Antibody Fv variants against archaeal ribosomal protein uL23

The target is uL23, a protein of the large ribosomal subunit in Archaea. The site is a largely charged helix with a hydrophobic patch at one end, together with the preceding loop and the protein's N-terminus.

Target sequence: MVLKHVLPSEKATLMIDAENKLPFVVDLRANRAEIKREVEIVFETPVKSVRTMISSKGKKKAIIEFEDEGKAKEVGTSLGIL

Starting antibody Fv: VH: QVQLQESGPGLVKPSETLSLTCTVSGFSISNQELHWVRQAPGKGLEWLGVIGKSGKTWYNTPFTSRLTISVDTSKNQFSLKLSSVTAADTAVYYCARVLRTAFDHWGQGTLVTVSS VL: EIVLTQSPDFQSVTPKEKVTITCRASQSVDNELHWYQQKPDQSPKLLIKHASTLESGIPSRFSGSGSGTDFTLTINSLEAEDAATYYCQQAWILPFTFGQGTKLEIK

Here is the predicted structure of the unmutated complex.
């Protein structure tokens, strides 16, 4: 699985509400297109953008922006982080 | 040693259900994103849908009401069912593996003709 | 849905000449553009992945370039075995889409 888990935090809650974005930890070798694909398939919703970064601990994070309004909140609620 | 092989009836009557199986060897279906693509005679390639690593599916818009893609991991097989077929569904059907977003392995294809 | 438009539709080519095929996407697909070769009565075969990366086992006379909306497949010195239909395919937005194909024939 390319998606490993969601990153719950106060920062994530703010992203969800303000930007319709949801942060994940993803496979280190996954590219943006693979991440976008898996999110679209798993959550059955279009993804507008994916931004990735590598932490100093070698973990890969992805910030997922959803196309449909309110979708990050819906997904976050279904994953139990809201 | 990755191989995909399509099988199923080559002739299907209009209004019936087209049913195909893709038998996979050299990798486990549970670890791969698997796709169906078709090609009408003399025409280009048309993507039908995918079953993802999670078992969730995504179908191309014209087929959402008629298409079912499924997997049987114990047999290392996945299947396609397309209901209510017409002559427009006559095509060679391919199963294909995606690796890093590219179709790196294709089956040999099986021709399905929809005719009375 | 992203439309991919290839040019030309057909080309008759002399062996050892350079061949260029273009693929234009209706919106950006980043570098998620792949090229396939299909010979008569055969399955498609991956040539170039991610716009410019040569697939293992593909001759070095094949190369790809481009990003965003404009992509090119180049065959630097055409061989007779390269007579085939060539397709571009985008993998950025579902549904995946293919170009209409470019058929190369040998003069």
């Amino acid at each position: 699985m390319v998606l490993k888990h969601v990153l719950p935090s106060e920062k994530a809650t703010l992203m969800i509400d303000a930007e319709n974005k949801l942060p994940f930890v993803v496979d280190l070798r996954a590219n943006r297109a693979e991440i976008k694909r898996e999110v679209e398939i798993v959550f059955e919703t279009p993804v507008k953008s994916v931004r990735t970064m590598i932490s100093s601990k070698g973990k890969k994070k992805a910030i997922i922006e959803f196309e449909d309004e309110g979708k990050a909140k819906e997904v976050g609620t279904s994953l139990g982080i809201l | 040693q990755v191989q995909l092989q399509e099988s199923g009836p080559g002739l299907v009557k209009p209004s019936e259900t087209l049913s195909l199986t893709c038998t996979v060897s050299g990798f486990s279906i549970s670890n791969q994103e698997l796709h169906w693509v078709r090609q009408a005679p003399g025409k280009g390639l048309e993507w039908l849908g995918v079953i993802g690593k999670s078992g969730k599916t995504w179908y191309n818009t014209p087929f959402t009401s008629r298409l079912t893609i499924s997997v049987d991991t114990s047999k290392n097989q996945f299947s396609l069912k397309l209901s209510s077929v017409t002559a427009a569904d006559t095509a060679v059907y391919y199963c294909a593996r995606v690796l890093r977003t590219a179709f790196d392995h294709w089956g040999q294809g099986t021709l399905v003709t929809v005719s009375s | 849905e992203i439309v991919l438009t290839q040019s030309p539709d057909f080309q008759s080519v002399t062996p050892k000449e350079k061949v260029t095929i273009t693929c234009r996407a209706s919106q950006s697909v980043d570098n998620e553009l792949h090229w396939y070769q299909q010979k008569p009565d055969q399955s498609p075969k991956l040539l170039i992945k991610h716009a410019s990366t040569l697939e293992s086992g593909i001759p070095s006379r094949f190369s790809g370039s481009g990003s965003g909306t404009d992509f090119t497949l180049t065959i630097n010195s055409l061989e007779a075995e390269d007579a085939a239909t060539y397709y571009c395919q985008q993998a950025w937005i579902l549904p995946f889409t293919f170009g209409q194909g470019t058929k190369l024939e040998i003069k």

Numbering is sequential along each chain shown, not by an antibody scheme. The helical part of the site runs from target Arg32 to Val42. Every structure here is computed, and every binding outcome is estimated from those models rather than measured. Each variant makes one replacement in the incumbent, the best design so far.

After heavy-chain Thr101 to Asp, the binder shows a large predicted loss in affinity relative to the starting design. The threonine, in CDR-H3, rests against target Ala33 and Glu34. With aspartate, the antibody cannot be placed reliably on the target, so there are no new contacts to explain the loss. The starting design remains the incumbent.

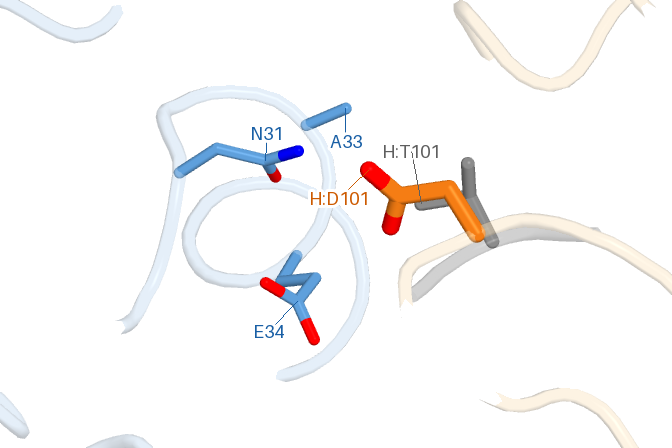
Heavy-chain Thr101 (gray) to Asp (orange), laid onto the earlier design's pose, with target Asn31, Ala33 and Glu34 in blue. The close-ups each come from a single predicted structure, whose polar contacts are dashed; the description keeps to bonds found in a majority of the models.

Light-chain Ile93 to Tyr on the binder: predicted binding is up against the incumbent. This CDR-L3 position only grazes target Lys36 with either side chain, so the contacts do not account for the gain. Tyr93 is carried forward.

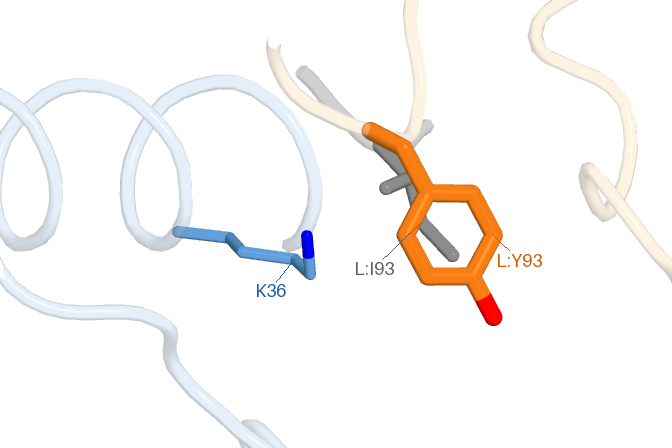
Light-chain Ile93 to Tyr, beside target Lys36.

In CDR-L3, light-chain Ala91 to Trp weakens modelled binding. Alanine scarcely reaches target Arg37, whereas tryptophan lies against both Ala33 and Arg37, and light-chain Leu94 loses its own contact with Arg37. The bulky ring probably disturbs the packing around that arginine. The incumbent is unchanged.

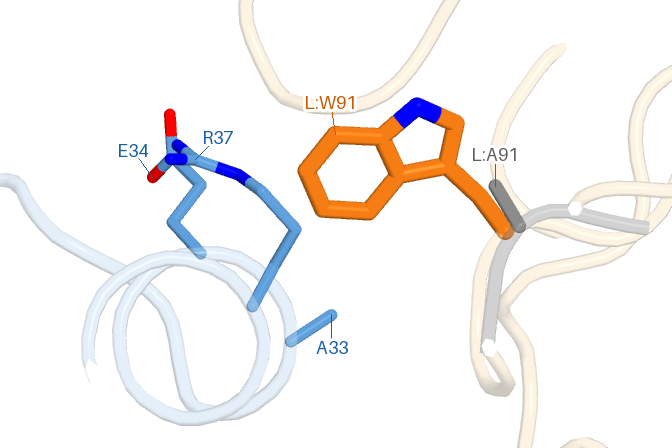
Light-chain Ala91 to Trp, with target Ala33, Glu34 and Arg37.

With heavy-chain Lys56 to Ile in place, predicted binding falls sharply. The CDR-H2 lysine lies along target Ile41 and Val42, while the isoleucine variant has no dependable bound arrangement. Although the patch is hydrophobic, a short, branched side chain may be a poor substitute for a long, flexible one with a charged tip. Lys56 stays.

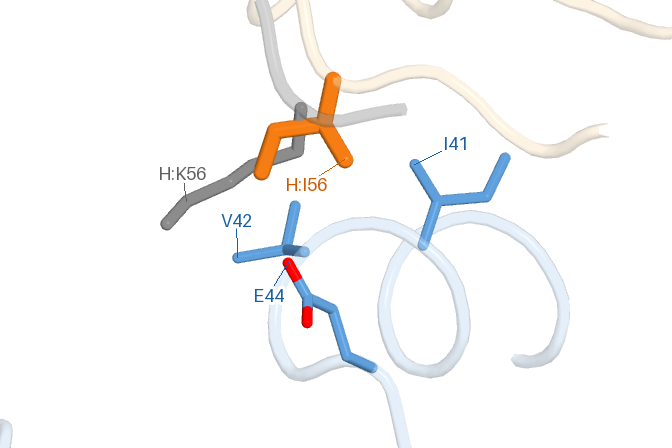
Heavy-chain Lys56 to Ile, near target Ile41, Val42 and Glu44.

After light-chain Asp30 to Glu, the binder is expected to gain affinity over the incumbent. Both acids form a salt bridge from CDR-L1 to target Arg32. Glutamate is one methylene longer, which may let the charges meet with better geometry. This variant becomes the incumbent.

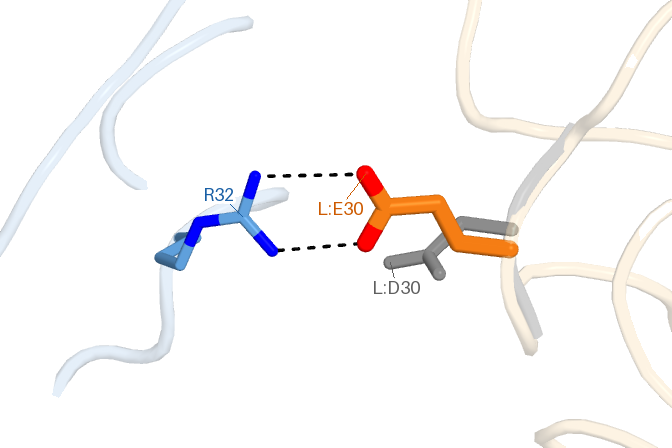
Light-chain Asp30 to Glu, beside target Arg32.

Light-chain Glu32 to Leu on the binder: computed binding is far down. The CDR-L1 glutamate sits against target Ala33, and the leucine variant yields no trustworthy complex. Leucine could in principle cover an alanine too, so the result suggests that the acidic group matters here, although it makes no salt bridge. The replacement is dropped.

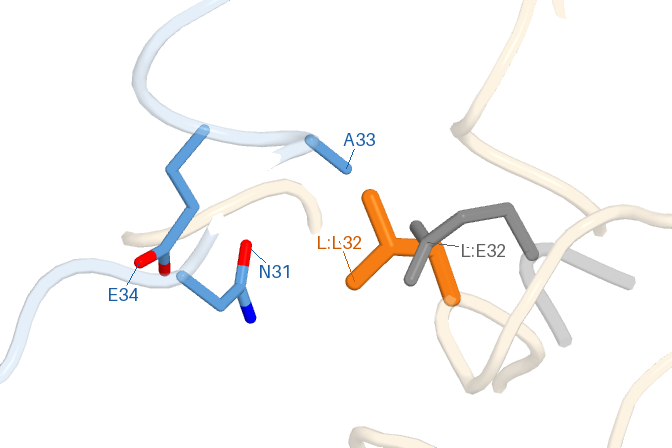
Light-chain Glu32 to Leu, with target Asn31, Ala33 and Glu34.

In CDR-L3, light-chain Trp92 to Asp greatly weakens predicted binding. Tryptophan spreads over target Arg32, Ala33 and Lys36 and makes a backbone hydrogen bond to Lys36. The aspartate variant has no reliable placement, plausibly because a small, charged group cannot supply that broad packing surface. Trp92 is retained.

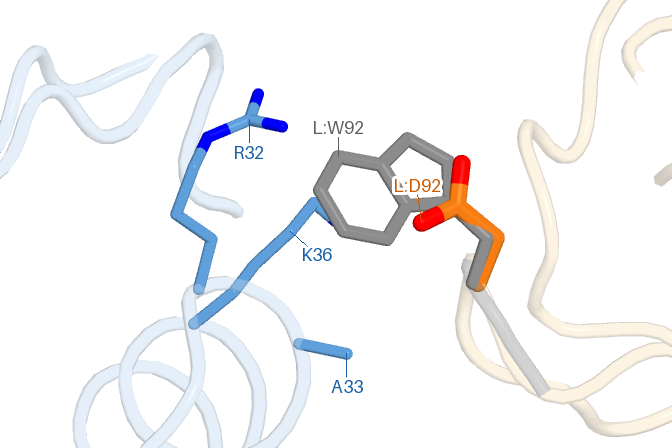
Light-chain Trp92 to Asp, laid onto the earlier design's pose, with target Arg32, Ala33 and Lys36.

With light-chain Ala91 to Ser in place, modelled binding rises. Serine, like alanine, only brushes target Arg37, but elsewhere heavy-chain Trp58 comes to rest on target Glu40 and Glu44. A small polar residue may let the antibody settle a little differently without the crowding suspected for tryptophan. Ser91 joins Tyr93 and Glu30 in the incumbent's light chain.

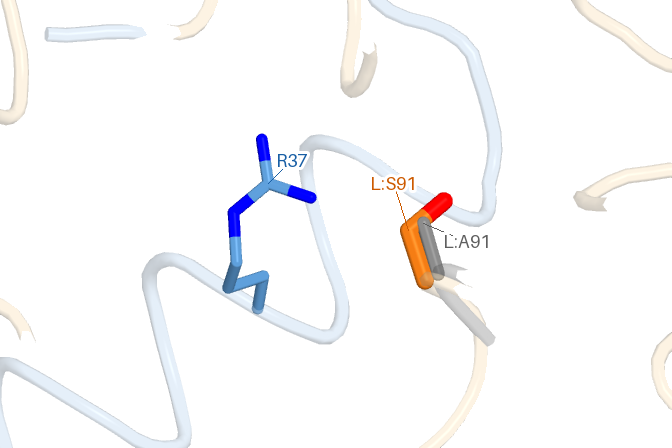
Light-chain Ala91 to Ser, beside target Arg37.

After light-chain Leu94 to His, the binder shows a large loss in predicted affinity. The CDR-L3 leucine leans on target Arg37. Histidine keeps that contact, adds target Glu40 and Ile41, and hydrogen bonds to Glu40, so the contacts alone do not explain the loss. One possibility is that burying a polar ring costs more than the new interactions return. Leu94 stays.

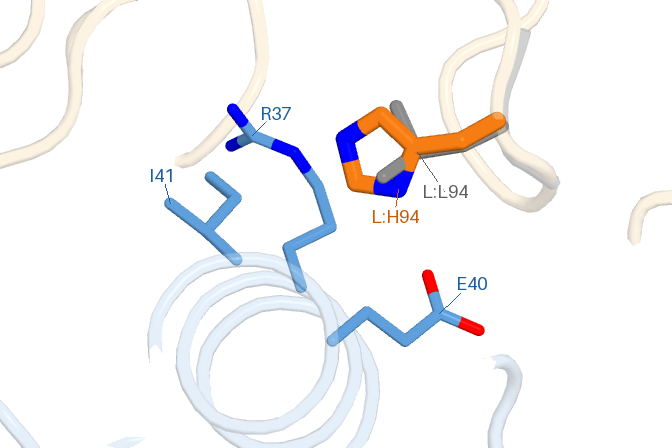
Light-chain Leu94 to His, with target Arg37, Glu40 and Ile41.

Light-chain Trp92 to Phe on the binder: predicted binding is down against the incumbent. Phenylalanine preserves the packing and backbone hydrogen bond at target Lys36 but no longer covers Arg32 or Ala33. The loss is milder than with aspartate, consistent with a position that rewards aromatic surface area. The incumbent keeps tryptophan.

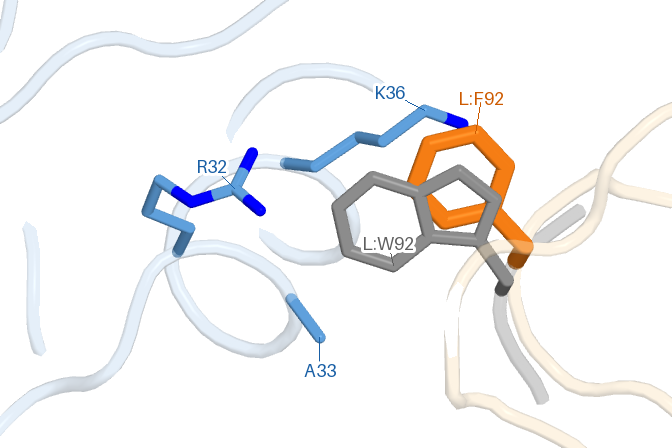
Light-chain Trp92 to Phe, with target Arg32, Ala33 and Lys36.

In CDR-H2, heavy-chain Lys56 to Tyr weakens computed binding. Tyrosine meets target Ile41 and Val42 as lysine does, but the surrounding contacts shift. Heavy-chain Lys53 trades target Met1 for Val2 and a salt bridge with Glu34, heavy-chain Trp58 leaves target Glu40 and Glu44, and heavy-chain Glu33 comes close to target Glu38. Lost packing and repulsion between those last two acids may outweigh the new bridge. The variant is set aside.

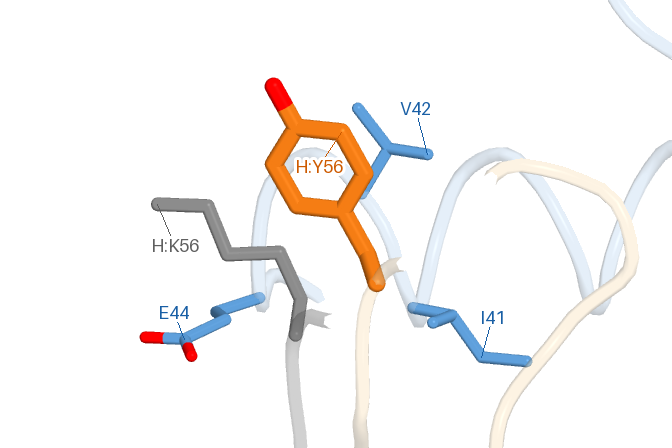
Heavy-chain Lys56 to Tyr, near target Ile41, Val42 and Glu44.

With heavy-chain Trp58 to Leu in place, predicted binding stays about level. The CDR-H2 tryptophan touches target Glu40, Glu44 and Thr45, while leucine touches Ile41 and Glu44. One set of packing contacts seems to compensate for the other. The incumbent keeps Trp58.

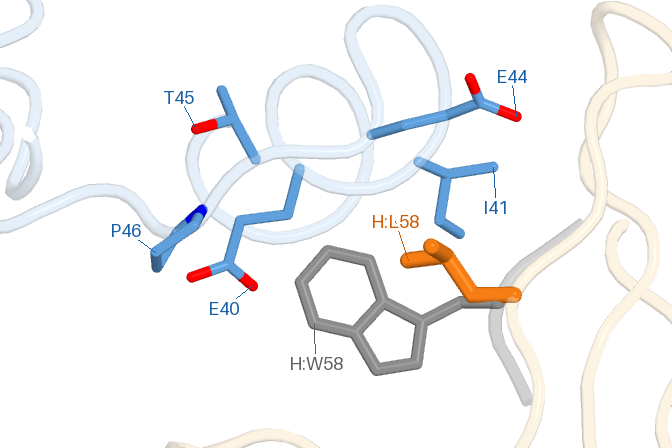
Heavy-chain Trp58 to Leu, with target Glu40, Ile41, Glu44, Thr45 and Pro46.

After light-chain Glu32 to Arg, the binder is expected to lose much of its affinity. Glutamate rests on target Ala33, whereas the arginine variant cannot be positioned with any certainty. Together with the leucine result, this points to a preference for an acid, perhaps because target Arg32 is nearby. Light-chain Glu32 is retained.

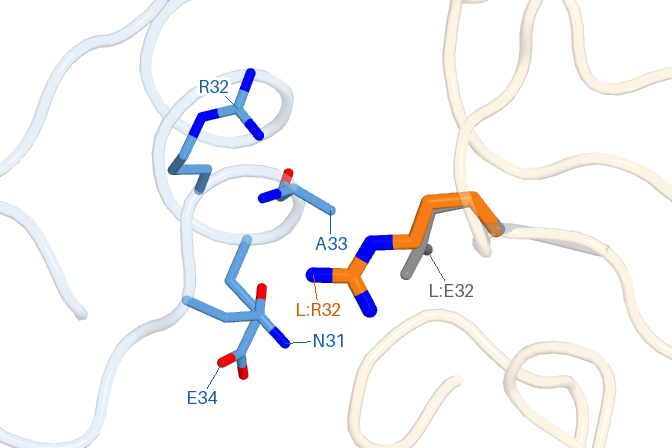
Light-chain Glu32 to Arg, laid onto the earlier design's pose, with target Asn31, Arg32, Ala33 and Glu34.

Heavy-chain Arg100 to Asp on the binder: modelled binding is down. The CDR-H3 arginine hydrogen bonds to the backbone of target Arg29 and lies against Glu34, forming a salt bridge with it. Aspartate gives up these interactions and puts a negative charge beside Glu34, probably turning attraction into repulsion. Heavy-chain Val50 and Lys56 also lose touch with target Ile41, as does heavy-chain Trp58 with target Glu40. Arg100 stays.

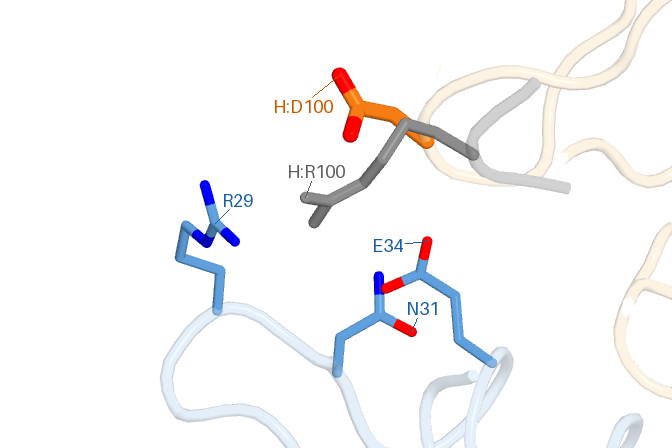
Heavy-chain Arg100 to Asp, with target Arg29, Asn31 and Glu34.

In CDR-H3, heavy-chain Thr101 to Asp, now made in the current incumbent, strengthens predicted binding. In place of threonine's packing against target Ala33 and Glu34, aspartate hydrogen bonds to Asn31 and forms a salt bridge with Arg37, which appears to outweigh its closeness to Glu34. Heavy-chain Ser54 gains hydrogen bonds to target Glu38, heavy-chain Trp58 moves from target Glu40 and Glu44 to Ile41, and heavy-chain Lys53 leaves target Met1. The same replacement fares far worse in the starting design, so the light-chain replacements evidently change how it is accommodated, though none can be singled out. Asp101 is carried forward.

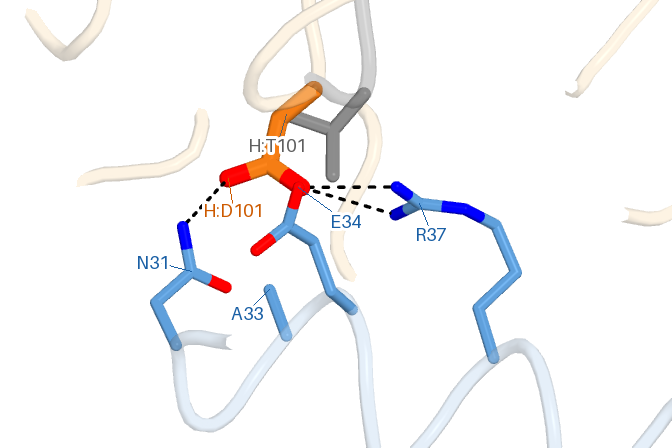
Heavy-chain Thr101 to Asp, with target Asn31, Ala33, Glu34 and Arg37.

The best design overall combines light-chain Asp30 to Glu, Ala91 to Ser and Ile93 to Tyr with heavy-chain Thr101 to Asp. Its predicted binding is far better than that of the starting design, and its interface is modelled with confidence.

Final sequence: VH: QVQLQESGPGLVKPSETLSLTCTVSGFSISNQELHWVRQAPGKGLEWLGVIGKSGKTWYNTPFTSRLTISVDTSKNQFSLKLSSVTAADTAVYYCARVLRDAFDHWGQGTLVTVSS VL: EIVLTQSPDFQSVTPKEKVTITCRASQSVENELHWYQQKPDQSPKLLIKHASTLESGIPSRFSGSGSGTDFTLTINSLEAEDAATYYCQQSWYLPFTFGQGTKLEIK

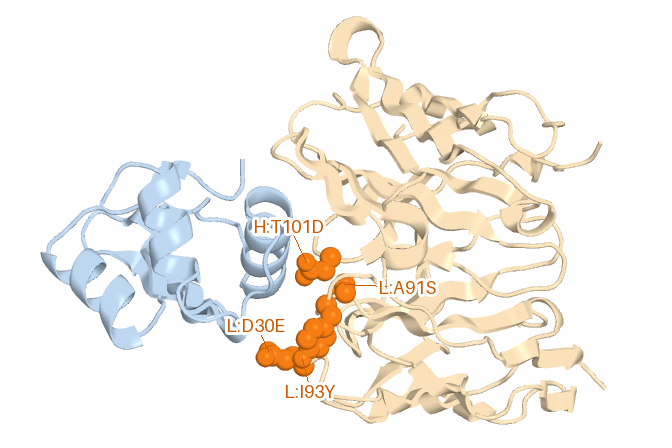
The final complex, with the target in pale blue, the binder in pale orange and the side chains that differ from the start as orange spheres.

Against this target, the predictions favor matched charges along the helix: light-chain Glu30 for target Arg32, heavy-chain Arg100 for target Glu34, and heavy-chain Glu33 and Asp101 for target Arg37. Asp101 is favored only alongside the altered light chain. For packing, they favor a broad aromatic ring at light-chain 92 over target Arg32, Ala33 and Lys36, and a long lysine at heavy-chain 56 along target Ile41 and Val42. They also favor leucine at light-chain 94, which shares target Arg37 with the untested light-chain Phe96. Where side-chain contact is slight, they prefer a small serine at light-chain 91 and tyrosine at 93. Heavy-chain 58 accepts either tryptophan or leucine.

The predictions disfavor bulk at light-chain 91, smaller side chains at 92, histidine at 94, and leucine or arginine in place of the acid at 32. On the heavy chain, they disfavor isoleucine or tyrosine at 56 and a reversed charge at 100. Added contacts alone are a poor guide to predicted binding, and a replacement is best judged in the sequence that will carry it.